Designing a minibinder against a Listeria lipoprotein

The target is a lipoprotein from Listeria: MKNKYKTDVKVNNVVPARSAAVVMVEAEKPIQFHTSVIVGFDMRKKELDPSPNVWSEEGNVEGAIVSGLYAKAYKQEFEKLNSVSKQLASEYSFNGINQIAIEKTHASGYEQKYFFVSVSSLDFPKVYQAYIENTAIDPATLQKLFTEVEDFRNKIDIPLTYFNNKKGLPEQNIVDDMGEELKKISGLPKGTYSISVYKNFIVDRVGLPNGDSTDSEEIQK

The starting minibinder is: GPYIMTDEQKKRHSRPVKKEFRKKGFKDPYVFRKKDADGNTFLKVNAIFEFVRRNFDVYVPYEN

All structures and binding outcomes here are computed predictions, not laboratory measurements.

Is this binder improved by the mutations K34->N/N55->R? It appears not; predicted binding worsens sharply. Binder K34 forms a salt bridge with target D157 and a hydrogen bond to the backbone of target N154, while binder N55 only grazes target E58. The variant cannot be placed reliably. Neutral asparagine cannot keep the salt bridge, which is a plausible cause. The starting design remains the incumbent, the best so far and the basis for the next round.

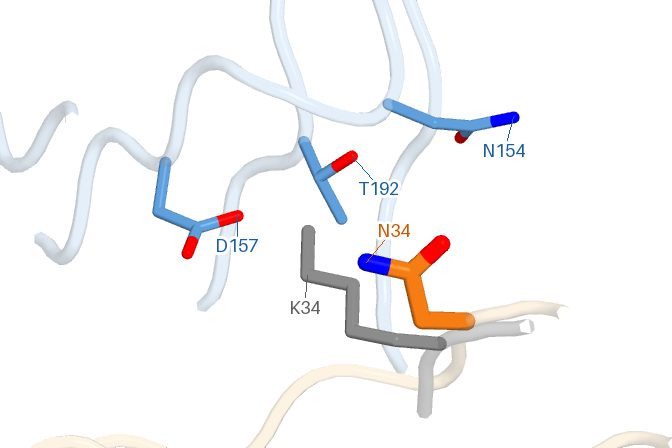
Binder K34->N on the earlier pose, with the old side chain gray, the new one orange, and target N154, D157 and T192 blue. In every panel, a dashed line is a polar contact in that particular model; the text goes by what most predictions agree on, which may be fewer bonds.

Which direction does binding move with R22->H/R53->L? Steeply downward, in the prediction. In the binder's helix, R22 pairs with target D212 and hydrogen-bonds to the backbone of target G211. In its third strand, R53 hydrogen-bonds to target N60 and S108 and rests against target F116. No dependable pose emerges, perhaps because both replacements give up arginine's reach and reliable positive charge. Neither is kept.

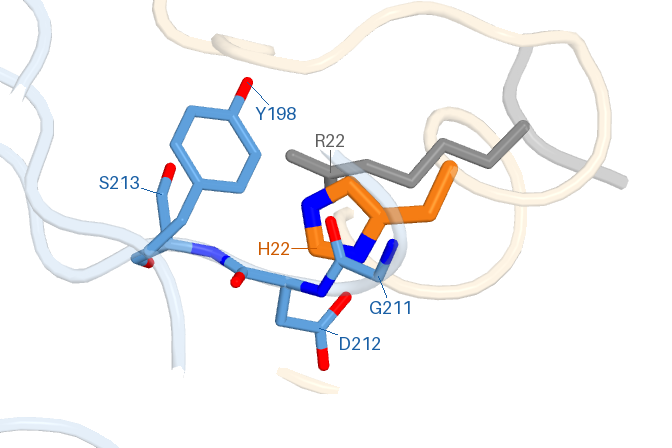
Binder R22->H on the earlier pose, near target G211, D212 and S213.

Does the K27->S/R33->K variant weaken or strengthen association with the target? It is predicted to weaken it. Binder loop residue K27 lies against target L208 and hydrogen-bonds to target N210; binder R33 holds target E218, partly through its own backbone. Serine may be too short to replace K27, but the variant's placement is uncertain and the mutations cannot be separated. The incumbent stays.

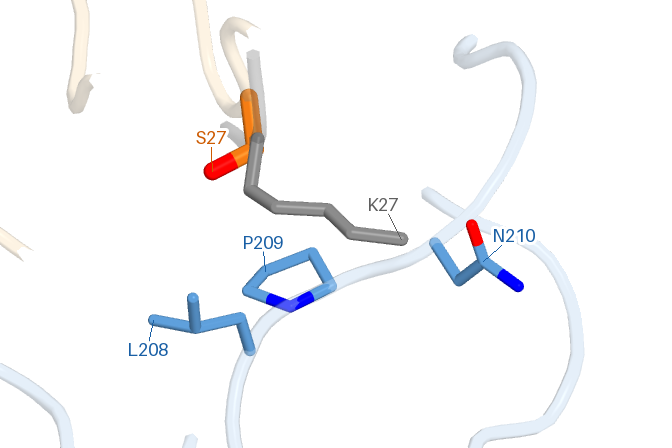
Binder K27->S on the earlier pose, near target L208, P209 and N210.

Is the F51->L/N55->Q variant a stronger binder? No, it is modelled as weaker. F51, in a binder loop, nestles against target V15, M24 and T105, whereas binder N55 hardly reaches the target. Leucine may cover that largely nonpolar patch less well than a ring, though there is no trustworthy pose to show this. Both mutations are dropped.

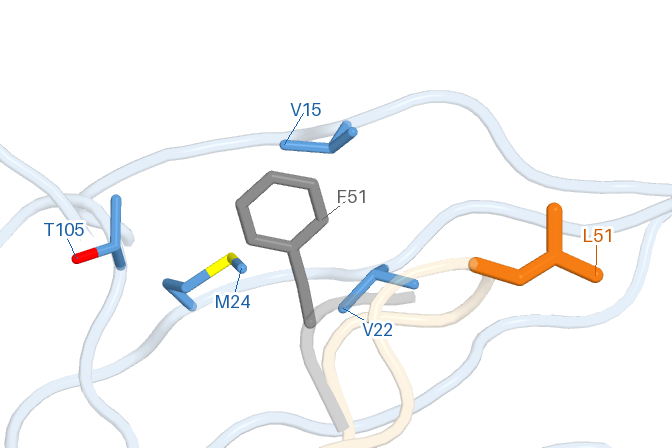
Binder F51->L on the earlier pose, near target V15, M24 and T105.

Is the binder improved by D28->E/N46->T? It appears so; predicted binding rises, and this becomes the incumbent. Binder E28 stays against target P209 but loses the hydrogen bond to target Y198. In the binder's second strand, T46 only brushes target F116 and S118, and K44 takes over from N46 in hydrogen-bonding to that serine. Binder R53 also loses its backbone bond to target N60. These exchanges do not clearly explain the gain.

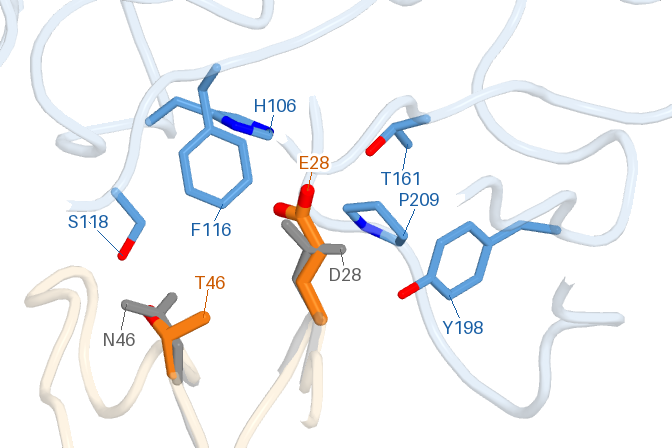
Binder D28->E/N46->T with target F116, S118, Y198 and P209.

Which way does binding move with K27->I/V52->Y? Downward, by the calculation, so the incumbent stands. Binder Y52 presses against target A17, V22 and D42, where valine made only light contacts, but binder I27 merely skims target L208. The binder shifts, gaining contacts with target H106 and I38 while its I48 leaves target L208 and its F51 leaves target V15 and M24. The new contacts seem not to repay those lost.

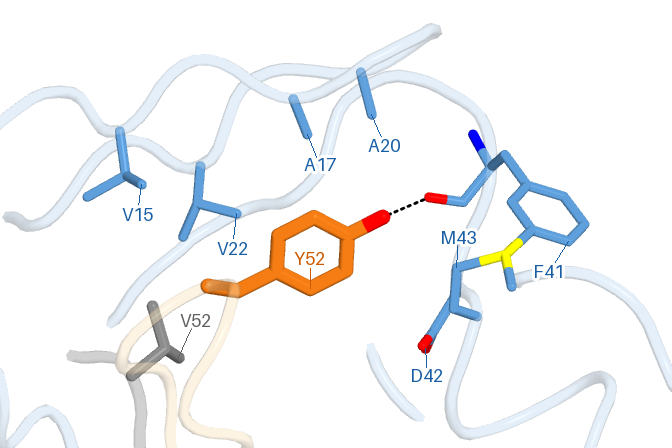
Binder V52->Y near target A17, V22 and D42, with the old binder laid onto the new pose.

Does F32->Q/V52->W weaken or strengthen the association? It weakens it greatly, according to the prediction. F32, in the binder's first strand, lies across target D157, P159, T192, S194 and E218; binder V52 is peripheral. The variant finds no convincing placement and is set aside. Replacing a broad ring with a flexible polar chain is a likely cost, although the bulky tryptophan may also interfere.

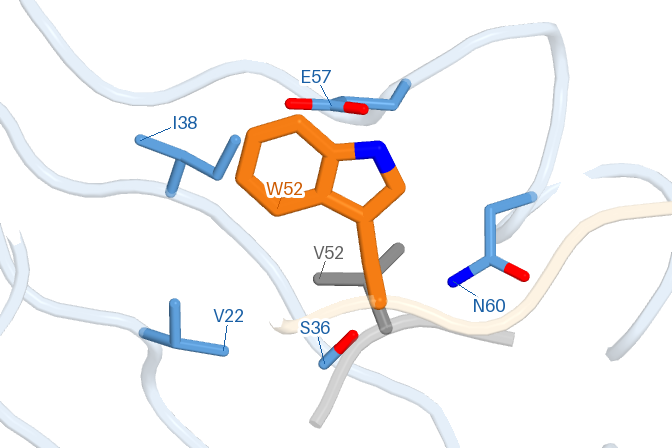
Binder V52->W on the earlier pose, near target V22, S36, E57 and N60.

Is F32->A/K34->N a stronger binder? No, it is predicted to be far weaker. Alanine removes the binder's ring from the target's sheet, and asparagine removes a positive partner for target D157. No reliable pose results, plausibly because neighboring holds on the same patch vanish together. The incumbent is unchanged.

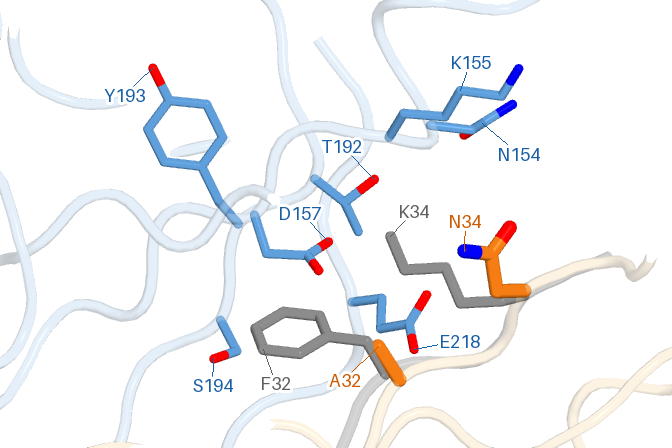
Binder F32->A/K34->N on the earlier pose, near target N154, D157, T192 and S194.

Does P29->V/Y30->H improve the binder? It appears so; computed binding strengthens, and both mutations carry forward. Binder V29 touches target Y198 lightly, as proline did. Binder H30 keeps a ring against target F116 and P159, though here it lacks tyrosine's hydrogen bond to target T161. Binder E28 gains a backbone-to-backbone hydrogen bond with target P209. Removing proline's constraint or shrinking the ring may let this stretch settle closer.

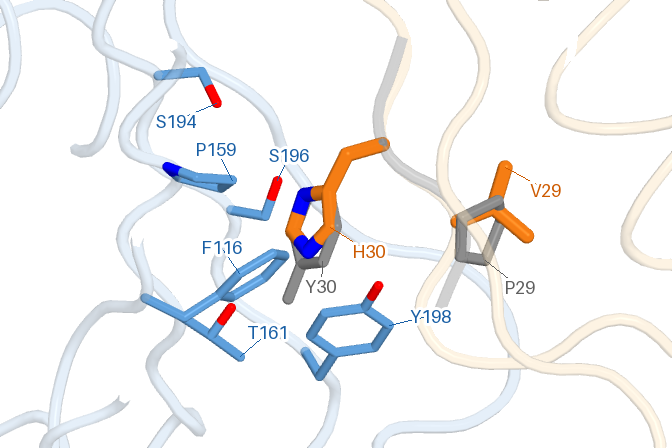
Binder P29->V/Y30->H with target F116, P159, T161 and Y198.

Which direction does binding take with K11->H/R53->L? Downward, in the model, and neither is kept. Binder K11 forms a salt bridge with target E217, whereas H11 makes no lasting contact. Binder L53 retains a backbone bond to target N60, present again in the incumbent, but loses arginine's contacts with target S108 and F116. Either loss could matter, and closer contact between binder V52 and target V22 apparently does not compensate.

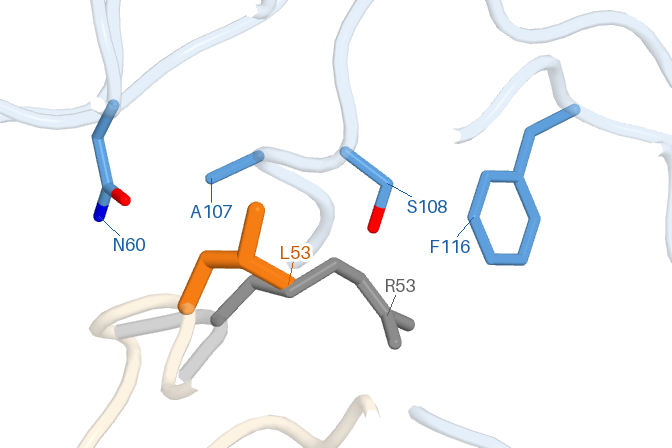
Binder R53->L with target N60, S108 and F116.

Does P16->A/R33->K weaken or strengthen the association? It strengthens it greatly in the prediction, giving a new incumbent. Binder position 16 has no stable target contact before or after, but alanine suits a helix much better than proline. Binder K33 keeps the backbone bond to target E218 while giving up arginine's salt bridges to target E217 and E218.

The pose shifts: binder K10 pairs with target E218, binder E28 hydrogen-bonds to target T161, and the backbone of binder V29 bonds to target Y198. Binder K18, R53 and R54 lose links to target S213, S108 and E57, respectively. A more regular helix may seat the binder better, but neither mutation is tested alone.

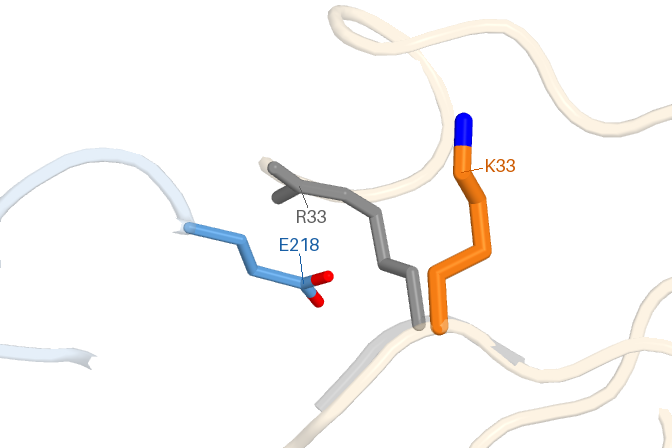
Binder R33->K beside target E218, with the old binder laid onto the new pose.

Is the F26->W/K27->G variant a stronger binder? No, its expected binding is weaker, so the incumbent holds. Binder W26 gains only a glancing contact with target V15, and binder G27 loses lysine's contact with target L208. As the pose moves, binder E28 loses its hold on target T161 and P209. Glycine's flexibility or tryptophan's bulk may unsettle this loop.

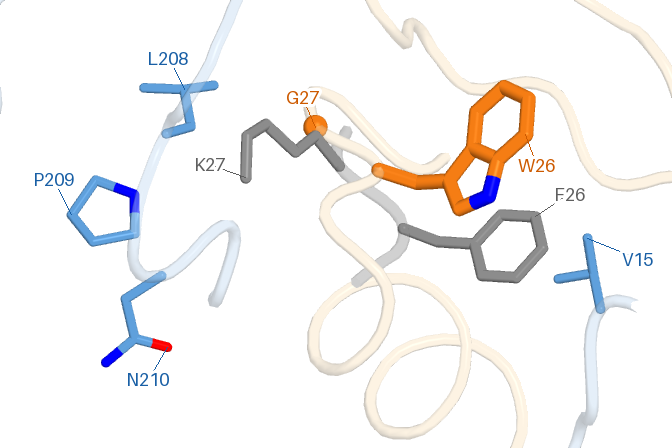
Binder F26->W/K27->G with target V15, L208, P209 and N210.

Is the binder improved by F51->H/D57->I? It appears not; predicted binding worsens, and the pair is dropped. In the incumbent, binder F51 now rests against target K104 and L208. H51 preserves the backbone bond with target H106 but loses that packing, suggesting that a smaller, more polar ring fits less well. Binder position 57 has no consistent contact either way, and in the shifted pose binder K10 loses its salt bridge to target E218.

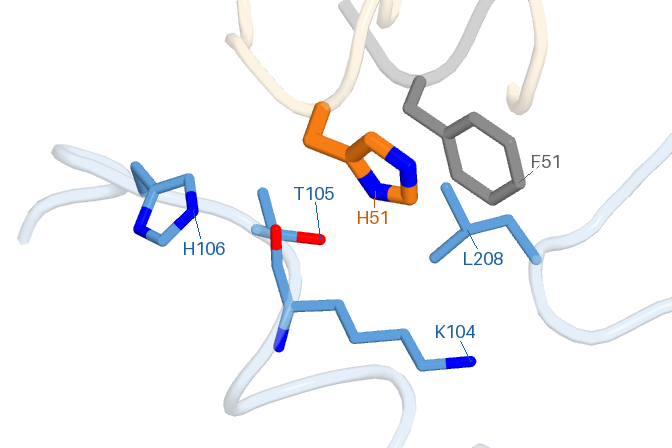
Binder F51->H with target K104, T105, H106 and L208.

Which way does binding move with F32->N/F56->W? Far downward, by the calculation. Binder N32 only skims the patch that phenylalanine covered. The binder repositions, with W56 newly meeting target V39 and binder N55 hydrogen-bonding to target S118. These additions seem a poor substitute for the ring on the target's sheet, and the incumbent remains.

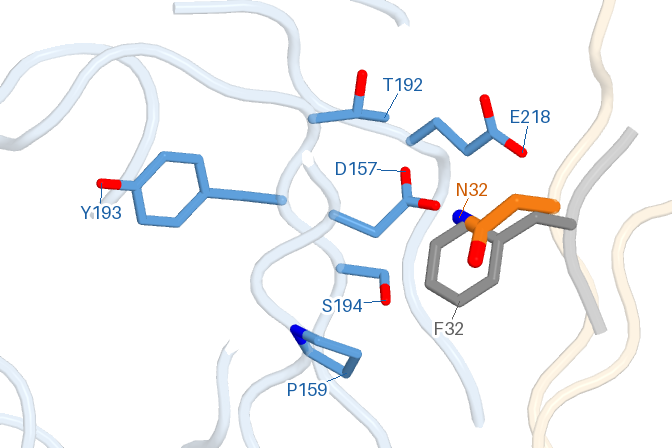
Binder F32->N with target D157, P159, T192, S194 and E218.

Does F32->N/P61->W weaken or strengthen the association? It is predicted to weaken it greatly and is discarded. Binder N32 keeps only target D157 among the ring's partners. In an altered pose, binder W61 makes backbone bonds with target F41 and M43, where proline had no regular contact, and the binder's helix meets those residues too. Again, contacts elsewhere apparently fail to replace binder F32.

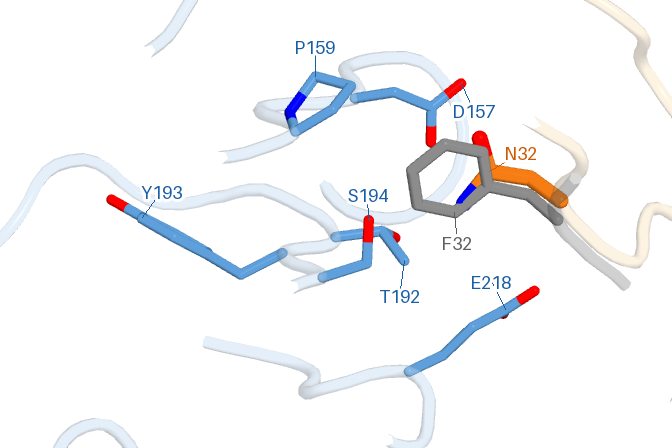
Binder F32->N beside target D157, P159, T192 and Y193.

Is F26->Y/R54->P a stronger binder? No, it is modelled as weaker, and the incumbent stays. Neither original binder residue engages the target steadily. Binder Y26 just reaches target W55, binder P54 stays disengaged, and a shift brings binder F49, F51 and F56 against target P52, H106 and W55, respectively. The contacts do not explain the decline; proline may distort the binder's third strand.

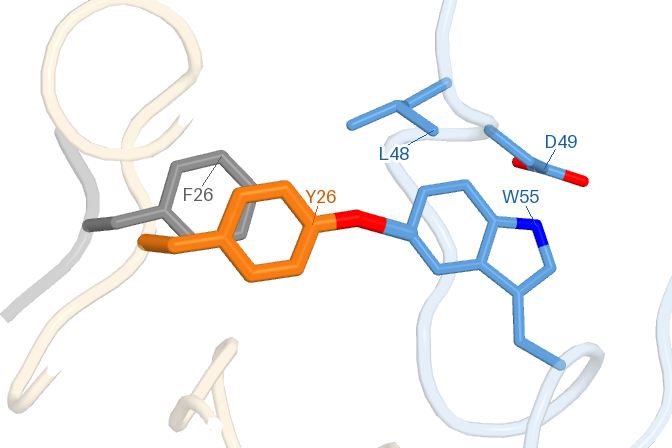
Binder F26->Y with target L48, D49 and W55.

Is the binder improved by E28->D/F51->G? It appears not; computed binding falls, and neither mutation is kept. The shorter binder D28 still holds target P209 but no longer reaches target T161, which also loses the hydrogen bond that binder H30 makes in the incumbent. Binder G51 leaves target K104, H106 and L208 as the pose changes. Either loss may outweigh the salt bridge regained between binder R54 and target E57.

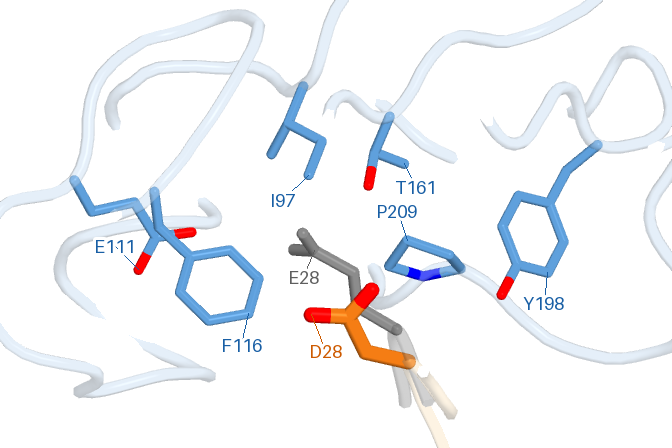
Binder E28->D with target T161, Y198 and P209.

The best design carries D28->E/N46->T, P29->V/Y30->H and P16->A/R33->K. It is predicted to bind far better than the start, with a confidently modelled interface. Its sequence is: GPYIMTDEQKKRHSRAVKKEFRKKGFKEVHVFKKKDADGNTFLKVTAIFEFVRRNFDVYVPYEN

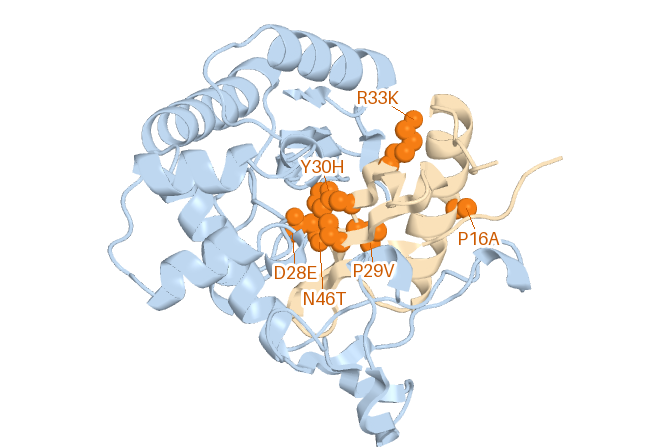
The whole final complex, with the target pale blue, the binder pale orange, and side chains that differ from the start as orange spheres.

The predictions favor a binder that lays rings on the target's sheet. Binder F32 covers the patch around target P159, T192 and S194, and every variant with a small or polar replacement fares far worse, though each carries another mutation. Binder H30 supplies a ring against target F116 and P159 and a hydrogen bond to target T161. Nonpolar binder I48 and F51 meet target L208, and variants with leucine, histidine or glycine at position 51 all fall behind.

Around this center, the favored design answers target acids with long, positive side chains. Binder K34 and K44 pair with target D157, and binder R53 with target E111. From the helix, binder K10, K11, K18 and R22 meet target E218, E217, D215 and D212, respectively. The binder's loop does best with K27 against target L208, E28 reaching target T161, and backbone bonds from E28 and V29 to target P209 and Y198.

Since every round pairs mutations, these preferences remain inferences. The predictions argue against proline in the binder's helix or third strand, against shortening its side chains at 27, 28 and 51, and against removing the positive charges that the best design pairs with target acids. Above all, they favor keeping binder F32 over adding bulky contacts at the margins.